User: Which surface of the target, a response regulator, does this 86-residue minibinder cover?

Target: MPTILIVDDEDNLRLLYRKELEDEGFEVLEAASAEEGLRLFEQHRPDLVVLDIRMPGMNGLEAMAQVLDRDRRVPIVLHTAYDSYRDDFTSWAADAYVTKSADTSELVRTVRRLLEERAHLGPPEL

Starting binder: NPLEELTEELKEEALEILVEEVKNRPKGMPEEEFKREVRFYVRVLMVKYFVKFVKAGVSEKDINELFNKFVDKVDEKFDELMEELQ

In silico complex, binder last:
Amino acid sequence: MPTILIVDDEDNLRLLYRKELEDEGFEVLEAASAEEGLRLFEQHRPDLVVLDIRMPGMNGLEAMAQVLDRDRRVPIVLHTAYDSYRDDFTSWAADAYVTKSADTSELVRTVRRLLEERAHLGPPEL
Amino acid sequence: NPLEELTEELKEEALEILVEEVKNRPKGMPEEEFKREVRFYVRVLMVKYFVKFVKAGVSEKDINELFNKFVDKVDEKFDELMEELQ
Repeated sequence: MPTILIVDDEDNLRLLYRKELEDEGFEVLEAASAEEGLRLFEQHRPDLVVLDIRMPGMNGLEAMAQVLDRDRRVPIVLHTAYDSYRDDFTSWAADAYVTKSADTSELVRTVRRLLEERAHLGPPEL
Repeated sequence: NPLEELTEELKEEALEILVEEVKNRPKGMPEEEFKREVRFYVRVLMVKYFVKFVKAGVSEKDINELFNKFVDKVDEKFDELMEELQ
């Protein structure tokens, strides 16, 4: 059962996304801050991270850098309210960029796609 | 200036990564898979430098313009190294 870490400081949206992902059969870890997210990442080594880069301060970008330093292959989905970042480097550096919406279908579809892609890239039969 | 200095540091570090990874390409790994693995290393480096540029006061617009060009240069250098070192 894949484990998803959601790092987002907006409690209601985080709860909505957790429930939607759990309904799809994922285990979900929640963090309200970058610091909590990094602690959970180190402790549980989730299979995918959903990250809101616009948390207060530089913490979102630094958290992303620290996660990637520990596991350069972990899929990262940037999940943000702002469309203007879709063409920026931060959208390029992540594995996917999903605009926050009450319609959660894009997030769920994206998470499933990335996890399926990584299953094909797991320990190779070499 | 900080943009020029950090850009040269980024270029030097990226080249070191590319040379080291191409020289040590895992036996039997298909080229497409290998290129993707190397891009993971470069991704880590670029995110770390994004943070350094922001802390140095470089605008996000300037960083994005630099990094979009840099990604293309990394792909070109990777292909060159694959021909030269493989």

Model: The modelled site spans helices and loops in the target's C-terminal portion, mixing hydrophobic and charged side chains. All structures and binding outcomes here come from computation, not measurement. Each design makes substitutions in the template, meaning the best binder so far.

User: The starting binder has no reliable placement, so its contacts are unknown. Is binding up, down or flat after Val47 to Met, in helix 2?

Model: Down, in the prediction. The placement stays uncertain, so contacts cannot explain the drop.

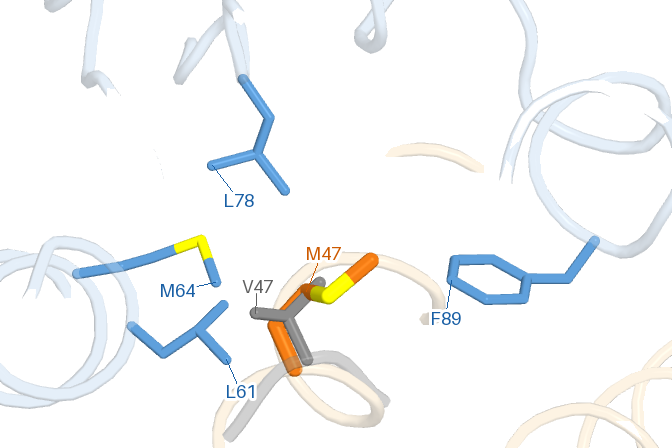
Val47 to Met near target Leu61, Met64 and Phe89, with the old binder overlaid on the new pose (old side chain gray, new orange, target residues blue). Throughout, dashed lines are the polar contacts of just the one model drawn; some don't hold up in repeat predictions, and the text doesn't count them.

User: How does Glu37 to Lys and Phe50 to Met in helix 2, with Phe67 to His in helix 3, compare with the template?

Model: Its predicted affinity falls short. It also lacks a dependable pose, and the three effects cannot be separated.

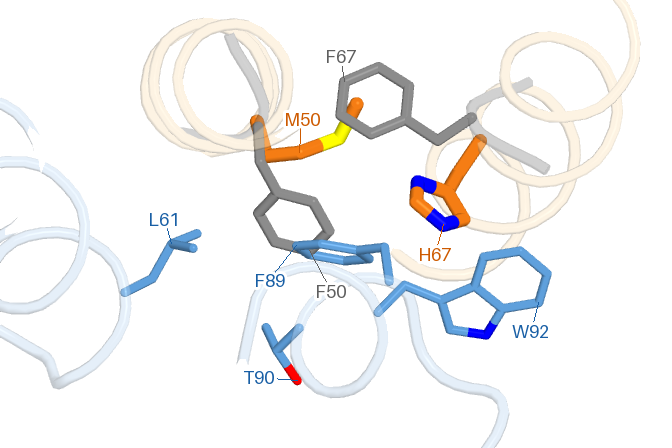
Phe50 to Met and Phe67 to His, with target Leu61, Phe89, Thr90 and Trp92.

User: Where does Arg39 to Lys, in helix 2, stand?

Model: About level in predicted binding. The charge is conserved, the placement is still unresolved, and the starting binder remains the template.

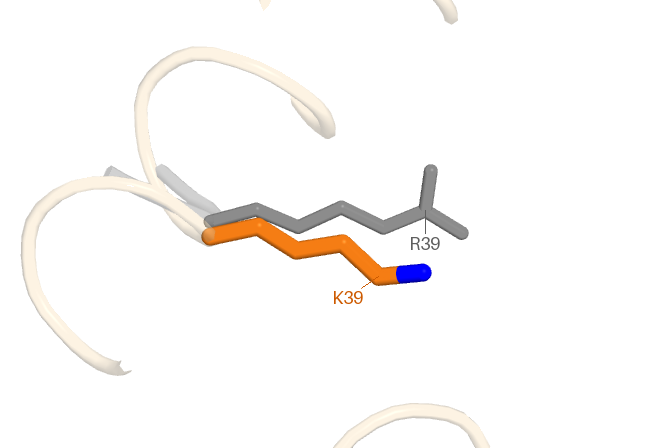
Arg39 to Lys, with no target residue near enough to draw.

User: Up, down or flat after Val47 to Met together with Asn68 to Leu and Glu83 to Lys, both in helix 3?

Model: Predicted binding is up, and this becomes the template. A defined pose appears: Met47 rests against target Leu61, Met64 and Ala65, binder Leu68 meets target Phe89, and Lys83 has no consistent partner. Added hydrophobic contact plausibly helps seat both helices, but Met47 alone does worse, so the gain appears to need at least one of its companions.

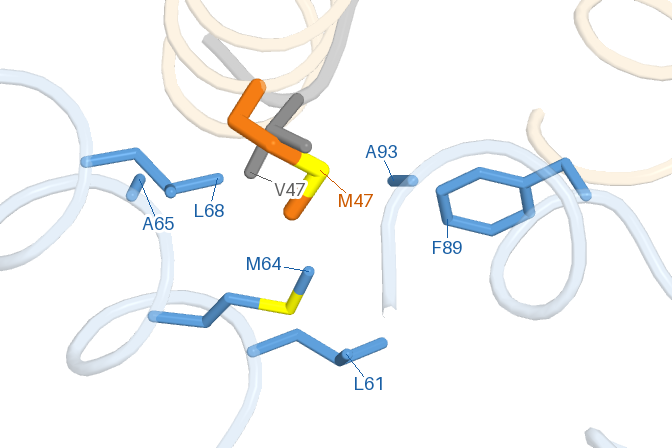
Val47 to Met among target Leu61, Met64, Ala65, Leu68, Phe89 and Ala93.

User: Binder Glu37 forms a salt bridge with target Arg73, while Arg36 and Glu60 graze target Leu121 and Tyr85, respectively. How does Arg36 to Gln, Glu37 to Asp and Glu60 to Phe compare?

Model: It falls short in predicted affinity, and the pose becomes uncertain. The shorter Asp may reach target Arg73 poorly, though either other substitution could be responsible.

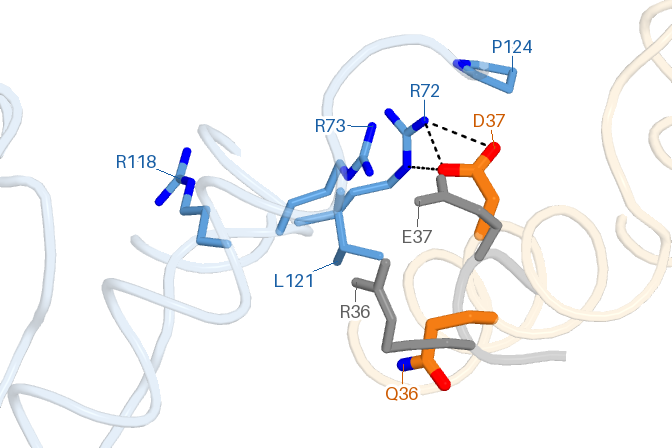
Glu37 to Asp and Arg36 to Gln near target Arg73, Arg118 and Leu121.

User: Binder Val54 brushes target Glu62. Where does Val54 to Ala stand, combined with Glu37 to Arg and Glu60 to Gly?

Model: Far behind in modelled binding, with no reliable placement. Arg37 might repel target Arg73, and glycine might loosen helix 3.

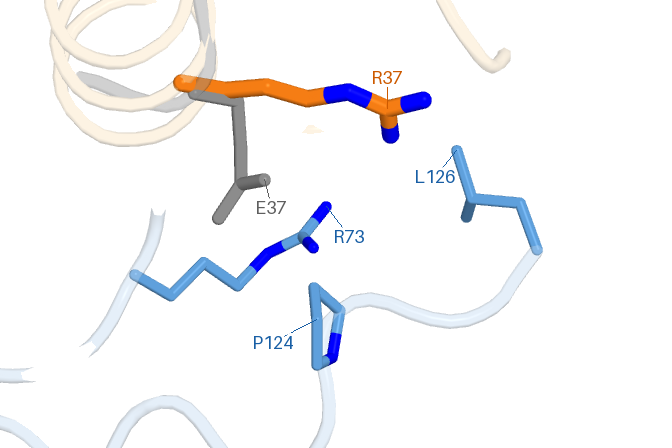
Glu37 to Arg, overlaid on the earlier pose, near target Arg73, Pro124 and Leu126.

User: Binder Val42 lies against target Trp92. Up, down or flat after Glu37 to Pro and Val42 to Ile?

Model: Sharply down, by prediction, with no settled pose. Proline cannot keep the salt bridge and may distort helix 2, though Ile42's share is unknown.

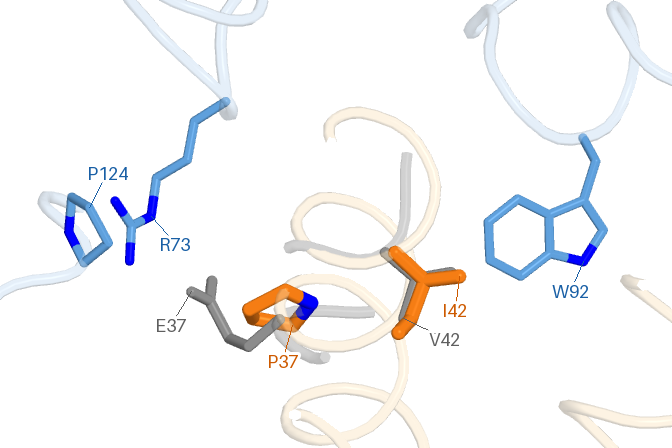
Glu37 to Pro and Val42 to Ile, overlaid on the earlier pose, with target Arg73, Trp92 and Pro124.

User: Binder Met47 sits on target Leu61, Met64 and Ala65, and Asp75 skims target Trp92. How does Met47 to Phe with Asp75 to Glu compare?

Model: It is predicted to bind less well, and its placement is unclear. A rigid ring may fit this patch less easily than flexible methionine, but Glu75 could also matter.

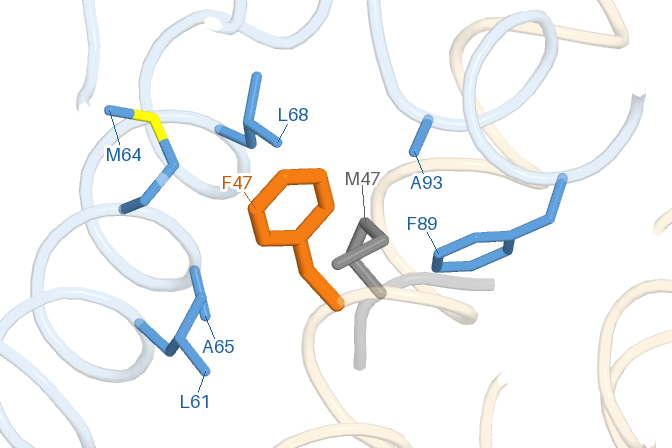
Met47 to Phe among target Leu61, Met64, Ala65 and Phe89.

User: Where does Arg36 to Leu stand, given the arginine's marginal contact with target Leu121?

Model: Far ahead in predicted binding, and it is carried forward. Leu36 also only grazes target Leu121, so contacts do not explain so large a gain. Removing a positive charge near target Arg118 may help, as may a nonpolar side chain beside the target's leucine.

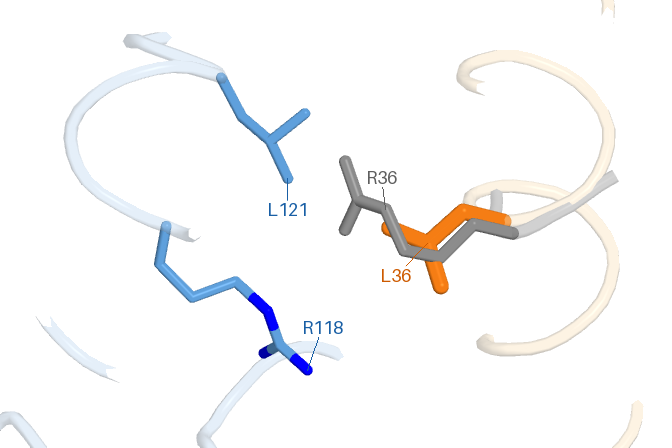
Arg36 to Leu beside target Arg118 and Leu121.

User: Binder Glu33, in helix 2, leans on target Leu121. Up, down or flat after Glu33 to Arg?

Model: Up, in the model, and Arg33 joins the template. It keeps that contact and hydrogen-bonds to the backbone of target Leu121, Gly122 and Pro123, although binder Met46 leaves target Ala93. Arginine's reach and multiple donors probably suit the exposed carbonyls where this target helix ends.

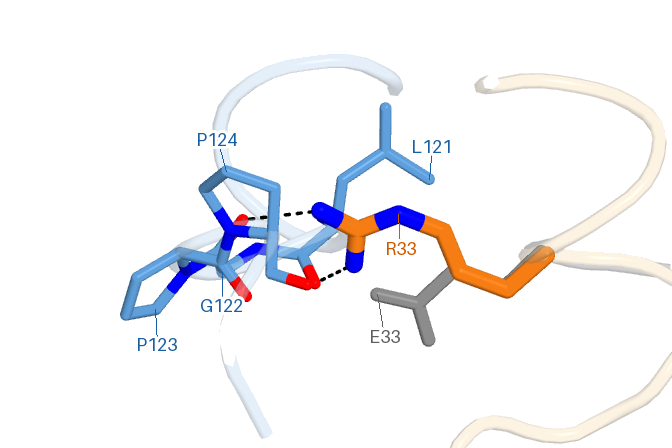
Glu33 to Arg with target Leu121, Gly122, Pro123 and Pro124.

User: Binder Arg43, in helix 2, touches target Leu68 and Ala93, pairs with target Asp95, and hydrogen-bonds to the target backbone at Arg72, Val74 and Ala93. Binder Asn64, in helix 3, touches target Asp88 and Phe89, bonding to the latter's backbone. How does Arg43 to Trp with Asn64 to Thr compare?

Model: It falls far short in predicted affinity and has no dependable pose. Tryptophan cannot reproduce arginine's polar network, a likely cost, and threonine may miss the backbone bond.

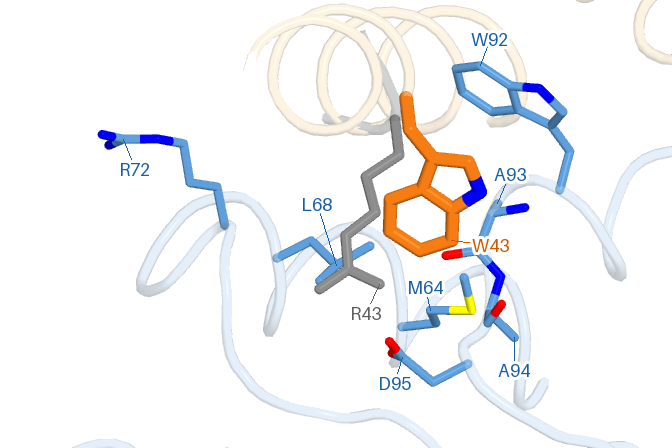
Arg43 to Trp, overlaid on the earlier pose, near target Leu68, Arg72, Ala93 and Asp95.

User: Binder Met47 now contacts target Leu61, Met64, Ala65 and Phe89. Where does Met47 to Trp stand?

Model: Far behind in computed binding. Trp47 meets target Met64, Leu68, Leu78 and Phe89, while binder Arg43 loses its contact with target Leu68 and its bond to target Ala93. The bulky ring seems to make room at its neighbor's expense.

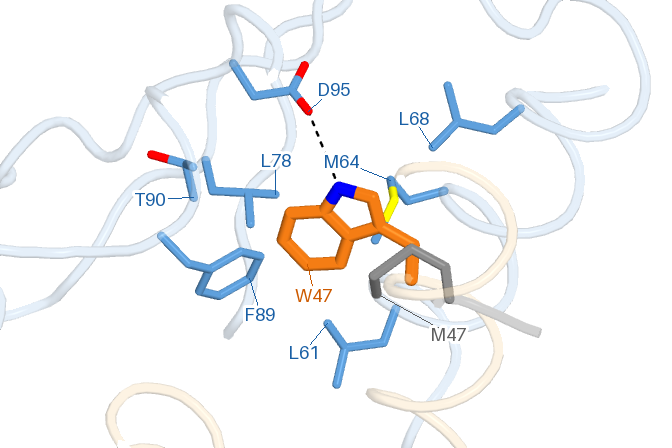
Met47 to Trp among target Met64, Leu68, Leu78 and Phe89.

User: Binder Tyr41, in helix 2, touches and hydrogen-bonds to target Arg72, and Asn64 holds the backbone of target Phe89. Up, down or flat after Tyr41 to Phe and Asn64 to Val?

Model: Predicted binding is down. Phe41 still touches target Arg72, but Val64 merely brushes target Asp87. Both hydrogen bonds vanish, which may outweigh new polar contacts elsewhere, such as binder Lys55 with target Glu62.

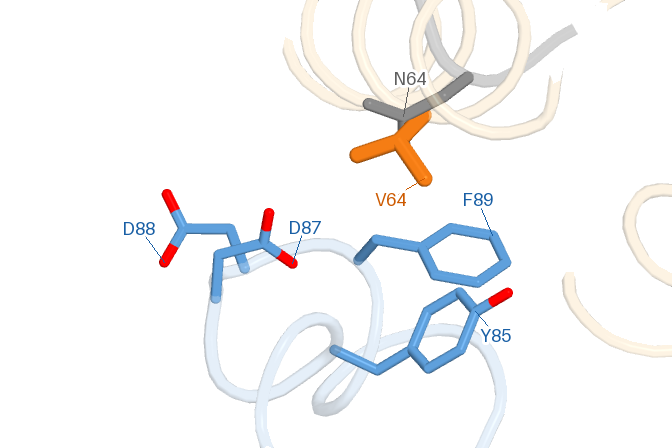
Asn64 to Val near target Tyr85, Asp87, Asp88 and Phe89.

User: Binder Glu21, in helix 1, has no consistent target contact. How does Glu21 to Arg compare?

Model: It closely matches the template in predicted affinity and is not kept. Arg21 finds no steady partner either, which may be why reversing the charge matters little.

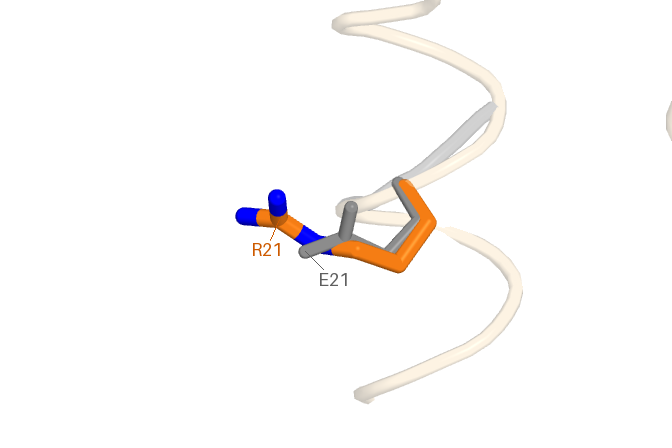
Glu21 to Arg, with no target residue close enough to show.

User: Binder Val44 touches target Leu68 and Arg72, a turn along from Tyr41. Where does Tyr41 to His with Val44 to Ala stand?

Model: Ahead in predicted binding, and both are kept. His41 touches target Arg72 without the hydrogen bond, Ala44 retains target Leu68, and binder Arg43 gains target Trp92. Smaller side chains may let helix 2 settle better. The tyrosine's bond looks dispensable, which points tentatively to Val64 in the earlier loss.

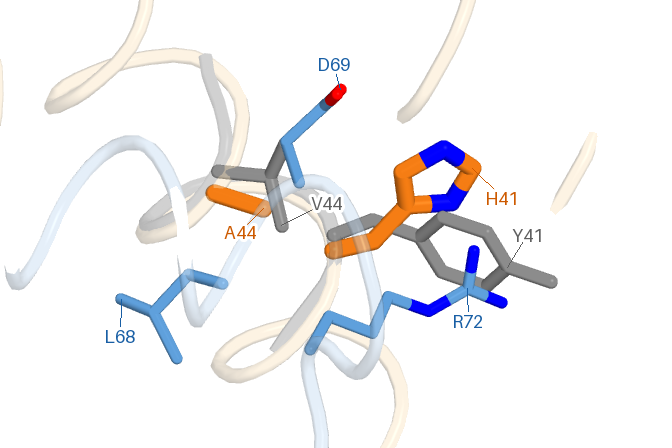
Val44 to Ala and Tyr41 to His beside target Leu68, Asp69 and Arg72.

User: Binder Ile17, in helix 1, and Asp75 currently lack steady contacts, while Arg39 touches target Trp92 and bonds to its backbone. Up, down or flat after Ile17 to Thr, Arg39 to Lys and Asp75 to Phe?

Model: Up, as modelled, and all three enter the template. Lys39 preserves the arginine's interactions, Thr17 has no steady partner, and Phe75 lies against target Trp92 as binder Val42 and Met46 lose touch with it. The aromatic pairing is a plausible cause, though no design isolates it.

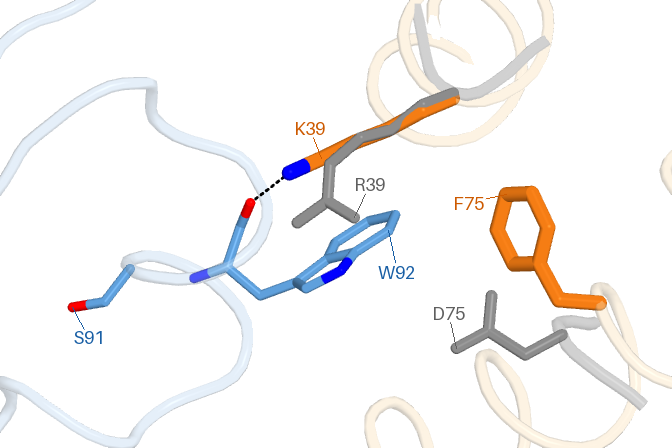
Arg39 to Lys and Asp75 to Phe with target Ser91 and Trp92.

User: Binder Phe50 covers target Leu61, Phe89 and Thr90. Where does Phe50 to Thr stand?

Model: Behind in predicted binding. Thr50 keeps the first two contacts but loses target Thr90. A small polar side chain probably fills this largely hydrophobic patch less well.

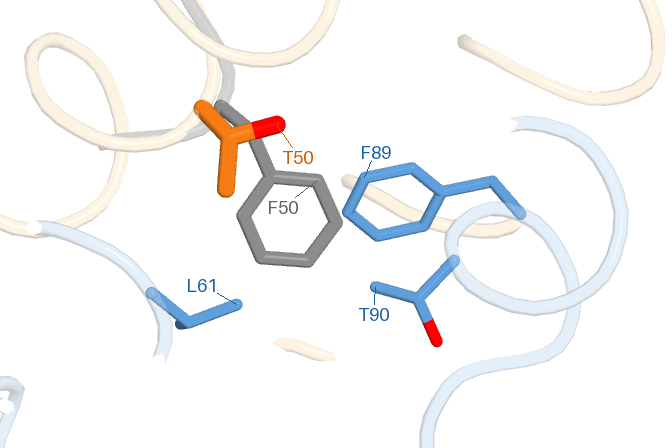
Phe50 to Thr against target Leu61, Phe89 and Thr90.

User: Binder Glu37 pairs with target Arg73 and touches target Pro124, while binder Asn64 and Leu68 engage target Asp88 and Phe89. How does Glu37 to Leu, Asn64 to Lys and Leu68 to Tyr compare?

Model: Its expected affinity falls short. Lys64 gains a salt bridge to target Asp87, Tyr68 reaches target Trp92, and Leu37 touches target Arg73. However, Glu37's salt bridge, Asn64's backbone bond and Arg33's bonds to target Gly122 and Pro123 disappear. The new contacts apparently do not repay those losses.

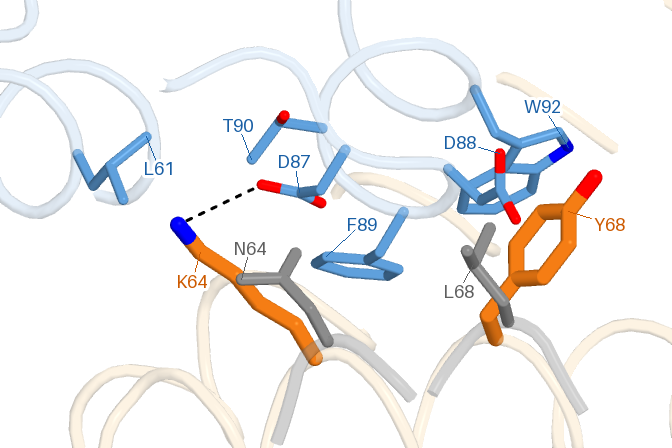
Asn64 to Lys and Leu68 to Tyr near target Asp87, Asp88, Phe89 and Trp92.

User: Binder Arg43 retains its polar network, and Glu60 now pairs with target Arg54 and touches target Leu61. Up, down or flat after Arg43 to Lys and Glu60 to Lys?

Model: Steeply down, in the prediction. Lys43 keeps the salt bridge to target Asp95 but none of the backbone bonds, and Lys60 has no stable contact. Charge alone seems insufficient at position 43, although losing the pairing with target Arg54 may contribute too.

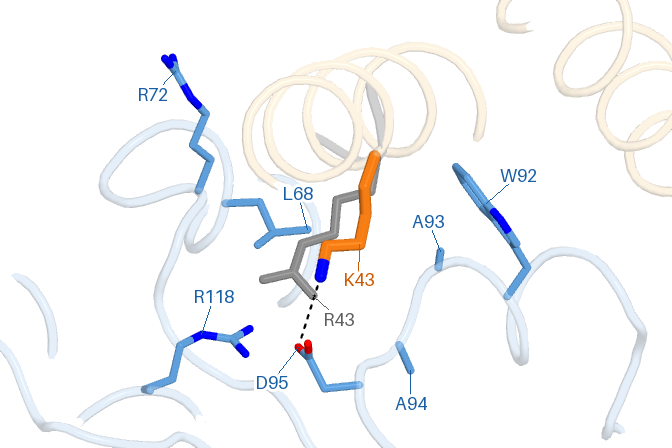
Arg43 to Lys among target Leu68, Arg72, Trp92, Ala93 and Asp95.

User: Which design is best overall?

Model: The template completed by Ile17 to Thr, Arg39 to Lys and Asp75 to Phe, which also carries Arg33, Leu36, His41, Ala44, Met47, Leu68 and Lys83. It is predicted to bind far better than the start, with a confidently modelled interface.

Its sequence: NPLEELTEELKEEALETLVEEVKNRPKGMPEERFKLEVKFHVRALMMKYFVKFVKAGVSEKDINELFLKFVDKVFEKFDELMKELQ

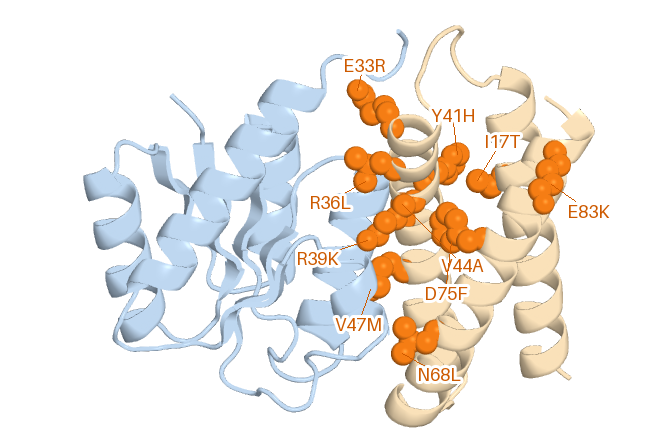
The whole final complex, with the target pale blue, the binder pale orange and side chains that differ from the start as orange spheres.

User: What does this target want from a binder?

Model: The predictions favor hydrophobic contact from helices 2 and 3: flexible Met47 against target Met64 and Ala65, aromatic Phe50 over target Leu61 and Phe89, and probably binder Leu68 and Phe75 against target Phe89 and Trp92, respectively. They strongly prefer Leu to Arg at binder position 36, and favor the smaller pair His41 and Ala44.

They also favor side chains that hydrogen-bond to the target's backbone, namely binder Arg33, Arg43 and Asn64, along with salt bridges from Arg43 to target Asp95, Glu37 to target Arg73 and Glu60 to target Arg54.

The predictions discourage bulky rings at binder position 47 and a small polar residue at 50. Every design replacing Glu37, Arg43, Glu60 or Asn64 also fares worse, though always with other substitutions present, so their individual importance remains an inference.